Nanobody design against the La-type domain of La-related protein 1C

The nanobody covered a mostly helical surface, with an adjoining stretch of loop, on the HTH La-type RNA-binding domain of Arabidopsis thaliana La-related protein 1C. That surface mixes hydrophobic side chains with polar and charged ones. All structures and binding outcomes here came from computer prediction, and none was measured.

Target sequence: HYQDPPLHMKLHKQIQYYFSDENLITDIYLRGFMNNEGFVPLRVVAGFKKVAELTDNIQQIVEALQNSPHVEVQGDFIRKRDNWQNWVLR

Starting nanobody: QLQLVESGGGLVQAGGSLRLSCTASGSVLAMGWFRQGPGKEREFVASIDVSNGNTYYVDSVKGRFTISRDNAKNTLYLQMNSLKSEDTAVYYCAATARGGIYNSVHWGKGTRVTVSS

Modelled complex:
């Protein structure tokens, strides 16, 4: 009895994965968009294939991440909450 | 310490081609190319994940640039075709590596590409 997770849960899980240590170790593309405070434009994340397949609505992404313990959204930007400094390209 | 040695830059006319190379001195997890044009910030160009071979490109180079890697030589390539004046930049090789400060990115010294009209 497989049931598809709700859209917000899929977005929440996928986007938190992008900002996980496991992903960031190799993800030069995502890290290449980080500013000096570790923020990435939400439109960059929305353009990732696995996110774009789920929605074209940035507001749904913001709503899915409001309670995330791993990422924070500020305006049109998102970053890893903990130790984001370690991932900014120098 | 991991070292990255770039080569292949030079002067080329618009519409021409160049191939950049970057050889890494040790094991890497991902490699990529960034570029910095005159008076501009360094920007992402292309990358490849060594473990699965996935490639990524900035939109402005899609269809014109191809990133590839020779695993046996530990060498990253960037084939640049249909070059435009806006591609003029210093191109930097970047890599992440296992076992060191893995949150740090290692940079080459850069190789200059000049595209004349």
């Amino acid at each position: 009895h497989y049931q598809d997770p709700p859209l917000h849960m899929k977005l929440h899980k996928q986007i938190q994965y992008y900002f996980s240590d496991e992903n960031l170790i190799t993800d030069i593309y995502l890290r290449g968009f980080m500013n000096n405070e570790g923020f990435v434009p939400l439109r960059v994340v929305a353009g990732f294939k696995k996110v774009a397949e789920l929605t074209d609505n940035i507001q749904q992404i913001v709503e899915a991440l409001q309670n995330s313990p791993h990422v924070e959204v500020q305006g049109d930007f998102i970053r890893k909450r903990d130790n984001w400094q370690n991932w900014v390209l120098r | 310490q991991l070292q990255l040695v770039e080569s292949g830059g030079g002067l080329v006319q618009a519409g021409g081609s160049l191939r950049l190379s970057c050889t890494a001195s040790g094991s890497v997890l991902a490699m990529g190319w960034f570029r910095q044009g005159p008076g501009k910030e360094r920007e992402f160009v292309a990358s490849i994940d060594v473990s699965n071979g996935n490639t990524y490109y900035v939109d402005s180079v899609k269809g014109r640039f191809t990133i590839s890697r020779d695993n046996a030589k530990n060498t990253l390539y960037l084939q640049m075709n249909s070059l435009k004046s806006e591609d003029t930049a210093v191109y930097y090789c970047a890599a992440t590596a296992r076992g060191g400060i893995y949150n740090s990115v290692h940079w080459g010294k850069g190789t200059r590409v000049t595209v004349s009209s």

Numbering is sequential along each chain and follows no antibody scheme. At the start, the binder's Leu29 and Ala30 in CDR1 lay against target Thr26, while its framework residues Phe34, Phe44, Tyr56 and Trp107 together covered target Ile28, Tyr29, Gly32 and Leu89. Its CDR3 reached target Ile25, Ile28, Trp87 and Leu89. Each variant was made from the best design so far, called the baseline, and compared with it.

1. Applied to the baseline, aspartate 49 to asparagine slightly favored predicted binding. The aspartate, in CDR2, had only grazed target Thr26, whereas the asparagine formed a hydrogen bond with it. An amide is about the size of a carboxylate but is neutral and can also donate hydrogen bonds, which may have suited the threonine better. The replacement was kept.

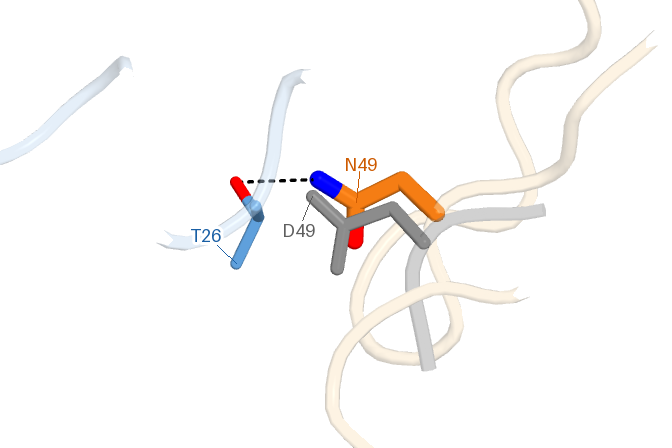
Aspartate 49 to asparagine, with the old side chain in gray, the new one in orange and target Thr26 in blue. In every panel, a dashed line is a polar contact in that particular model; some don't hold up in repeat predictions, and the text doesn't count them.

2. Serine 104 to proline versus the baseline was a tie in predicted binding. This CDR3 serine had brushed target Arg31, and the proline made no lasting contact. Elsewhere, binder Leu29 settled against target Ile25 and binder Ile101 gained a backbone hydrogen bond to target Asn86, without a net benefit. Ser104 stayed.

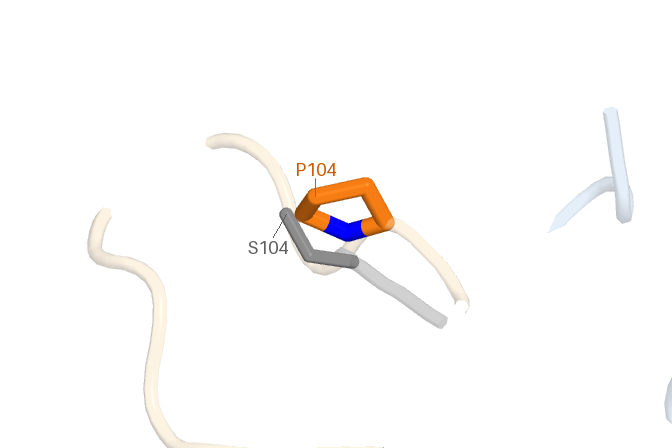
Serine 104 to proline, with no target residue near enough to draw.

3. Glycine 100 to serine together with asparagine 103 to glycine likely favored complex formation. Position 100 had no stable target contact before or after, and position 103 kept its backbone hydrogen bond to target Arg31. The new contacts came from nearby binder Tyr102, which now rested against target Asp21 and hydrogen-bonded to it. The pair may have let CDR3 sit differently, though this variant alone could not divide the credit. Both replacements were carried forward.

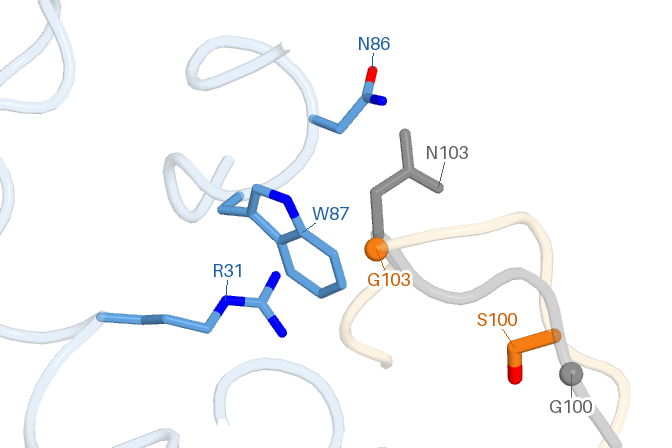
Glycine 100 to serine and asparagine 103 to glycine, with target Arg31, Asn86 and Trp87.

4. With valine 105 to threonine, the binder was predicted to grip the target worse. Threonine, similar in shape to valine, still lay against target Leu89 and added a hydrogen bond to target Arg31. Despite new packing around target Ile25 and Thr26, binder Tyr56 lost its contact with target Tyr29, and binder Thr96 and Tyr102 lost their hydrogen bonds to the target. Those losses may have outweighed the gains, and Val105 stayed.

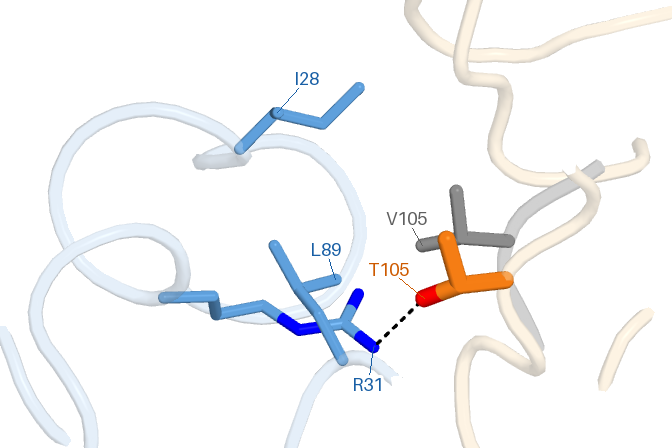
Valine 105 to threonine, with target Ile28, Arg31 and Leu89.

5. Applied to the baseline, glycine 103 to asparagine slightly disfavored predicted binding. The restored asparagine traded the backbone hydrogen bond to target Arg31 for one with the backbone of target Asn86, and it both touched and hydrogen-bonded to target Arg90. Meanwhile, binder Tyr102 lost its hold on target Asp21 and Trp87. Since binder Ser100 was unchanged, this suggested that Gly103 had supplied at least part of the gain in variant 3. The glycine was retained.

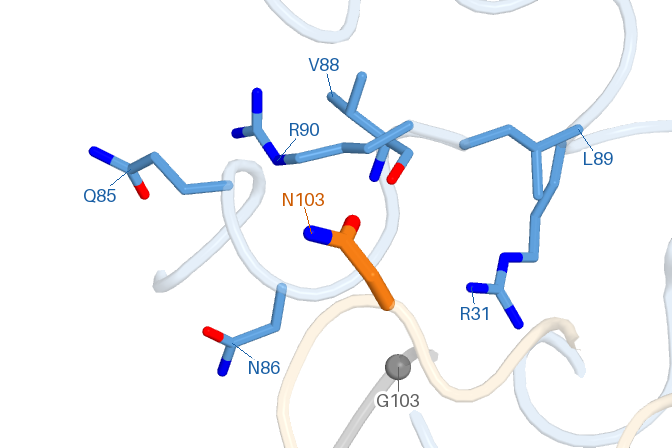
Glycine 103 to asparagine, with the old binder overlaid on the new pose and target residues including Arg31, Asn86 and Arg90.

6. Valine 105 to aspartate versus the baseline gave a large advantage to the baseline in predicted binding. The valine had leaned on target Leu89, but the aspartate found no steady partner. Binder Tyr56 came off target Tyr29 and binder Tyr102 off target Asp21, although new contacts formed with target Phe33 and Asn86. A carboxylate is costly to remove from water and was probably a poor neighbor for the leucine. The variant was dropped.

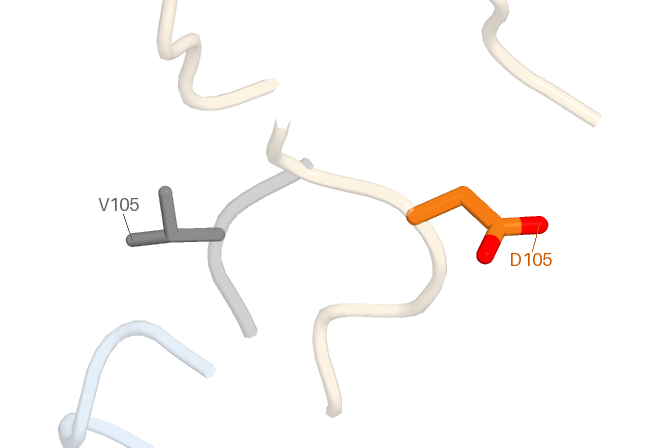
Valine 105 to aspartate, with the old binder overlaid on the new pose and no target residue close enough to show.

7. Threonine 96 to valine likely favored complex formation. The threonine, near the start of CDR3, had hydrogen-bonded to the backbone of target Ile25, whereas the valine only skimmed target Ile25, Ile28 and Arg31. Binder Tyr102 also lost its contacts with target Asp21 and Trp87, so the contacts did not explain the gain. Possibly a methyl group was easier than a hydroxyl to bury beside the isoleucines. Val96 joined the baseline.

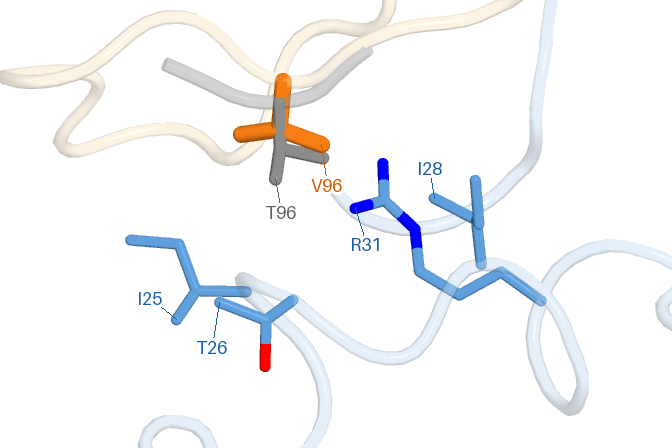
Threonine 96 to valine, with target Ile25, Thr26, Ile28 and Arg31.

8. With glycine 103 to tryptophan, the binder was predicted to grip the target about the same. The backbone hydrogen bond to target Arg31 survived, and the tryptophan lay against target Asn86 and Trp87. Binder Tyr102 also picked up contacts with target Asp21, Ile25 and Trp87. There was apparently room for a large ring, but the added contact brought no advantage, so Gly103 stayed.

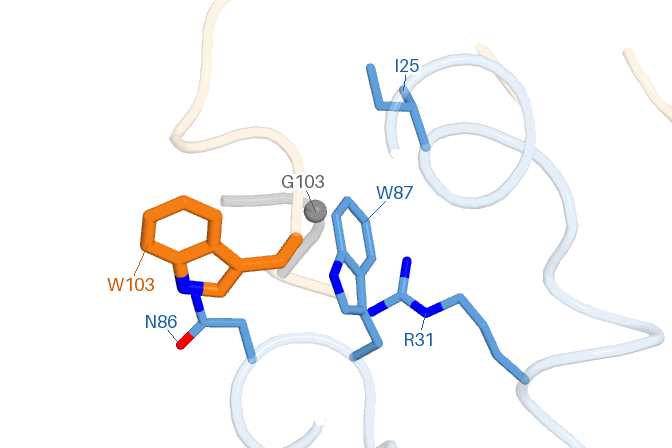
Glycine 103 to tryptophan, with target Ile25, Arg31, Asn86 and Trp87.

9. Applied to the baseline, serine 51 to glycine slightly favored predicted binding. Neither residue at this CDR2 position was in steady contact with the target, and the only new contact was between binder Tyr102 and target Asn86. Glycine's backbone freedom may have eased the loop's turn, but the contacts offered no direct explanation. The replacement was kept.

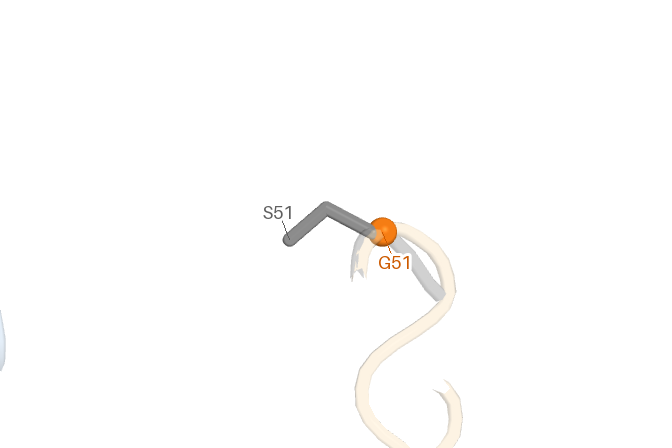
Serine 51 to glycine, with no target residue near enough to draw.

10. Tyrosine 102 to histidine plus glycine 103 to histidine, set against the baseline, left the predicted binding advantage with the baseline. Tyr102 had rested on target Asn86, which the smaller histidine hardly reached. His103 kept the backbone hydrogen bond to target Arg31 and added packing against target Ile25 and Trp87. Because position 103 had tolerated tryptophan, losing the tyrosine was a plausible cause, but neither histidine was tested alone. Both were discarded.

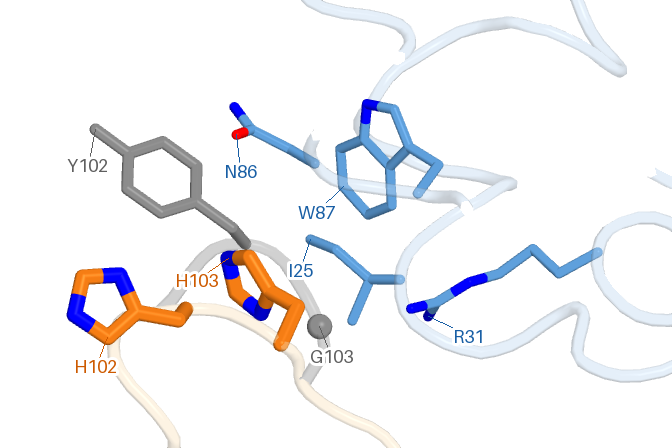
Tyrosine 102 to histidine and glycine 103 to histidine, with target Ile25, Arg31, Asn86 and Trp87.

11. Isoleucine 101 to leucine likely left complex formation unaffected. Neither isomer held a lasting contact with the target, which may explain why the branching mattered little. Binder Asn49 lost its hydrogen bond to target Thr26 and binder Tyr102 its contact with target Asn86, at no evident cost. Ile101 stayed.

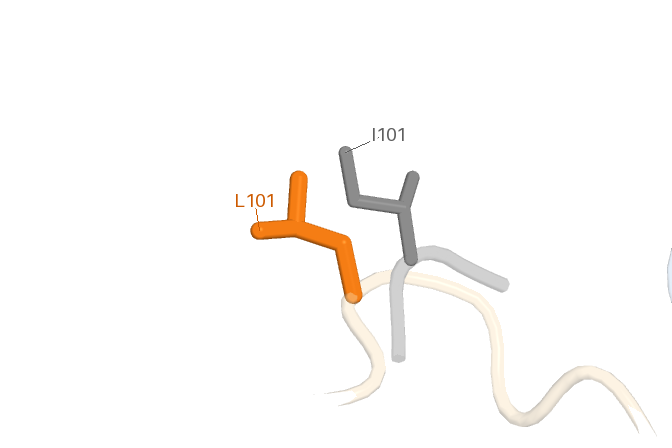
Isoleucine 101 to leucine, with no target residue close enough to show.

12. With asparagine 52 to threonine, the binder's modelled grip on the target was about the same. One small polar residue replaced another in CDR2, and neither engaged the target steadily. Binder Tyr102 again slipped off target Asn86, suggesting that this contact was dispensable. The baseline was unchanged.

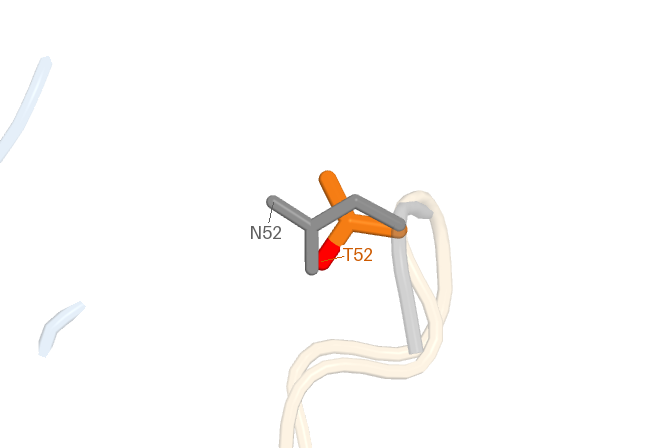
Asparagine 52 to threonine, with no target residue within drawing range.

13. Applied to the baseline, alanine 30 to tyrosine strongly disfavored predicted binding. The alanine had sat directly against target Thr26. With tyrosine, the binder could not be placed reliably on the target, so no new contacts could be read. The simplest inference was that a space fitting a methyl group could not take an aromatic ring. Ala30 was retained.

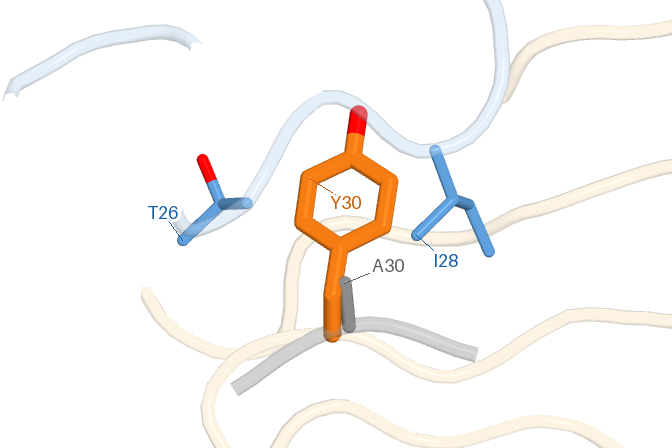
Alanine 30 to tyrosine, with target Thr26 and Ile28.

14. Valine 105 to threonine versus the current baseline was a tie in predicted binding. As in variant 4, the threonine kept the contact with target Leu89 and hydrogen-bonded to target Arg31. This time nothing was lost elsewhere, while binder Ala30 and Phe34 gained contact with target Ile28, and binder Phe44 with target Phe33. The baseline now carried Val96 and Gly51 and already lacked the hydrogen bonds lost in variant 4, which may explain the milder result. Val105 stayed.

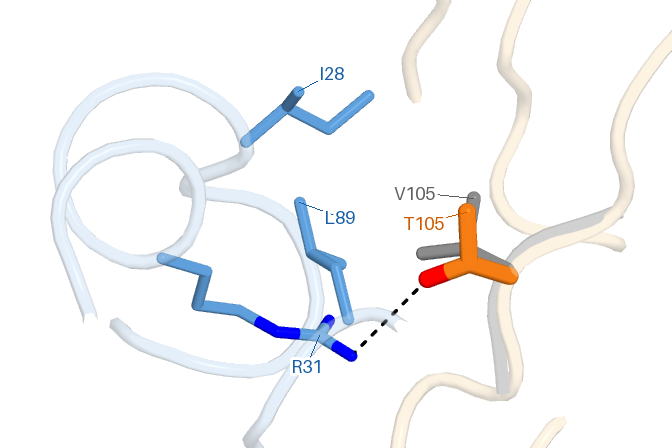
Valine 105 to threonine in the later baseline, with target Ile28, Arg31 and Leu89.

The best design was variant 9, which differed from the start by Asn49, Gly51, Val96, Ser100 and Gly103. Its predicted binding was far better than that of the starting nanobody, and its interface was modelled with moderate confidence.

Final nanobody: QLQLVESGGGLVQAGGSLRLSCTASGSVLAMGWFRQGPGKEREFVASINVGNGNTYYVDSVKGRFTISRDNAKNTLYLQMNSLKSEDTAVYYCAAVARGSIYGSVHWGKGTRVTVSS

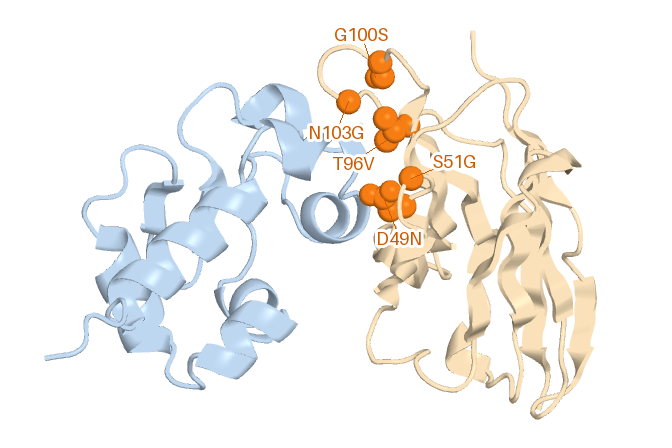
The whole final complex, with the target in pale blue, the binder in pale orange and the side chains that differ from the start as orange spheres.

For this target, the predictions favored a largely hydrophobic interface with a few polar contacts. Binder Phe44, Ser47 and Tyr56 covered target Ile28 and Tyr29, while binder Phe34, Val105 and Trp107 gathered around target Leu89. Of these, only position 105 was varied: valine did best or tied, and threonine's effect depended on the rest of the binder. Around target Thr26, where binder Leu29 also rested, the predictions favored a small residue at binder position 30 and, slightly, a neutral amide over an acid at 49.

In the binder's loops, they favored valine over threonine at 96 and, slightly, glycine at 51. Position 103 did equally well with glycine or tryptophan, both of which kept the backbone hydrogen bond to target Arg31. The choices to avoid for predicted binding were above all a bulky ring at 30 and a negative charge at 105, followed by paired histidines at 102 and 103 and, more mildly, asparagine at 103.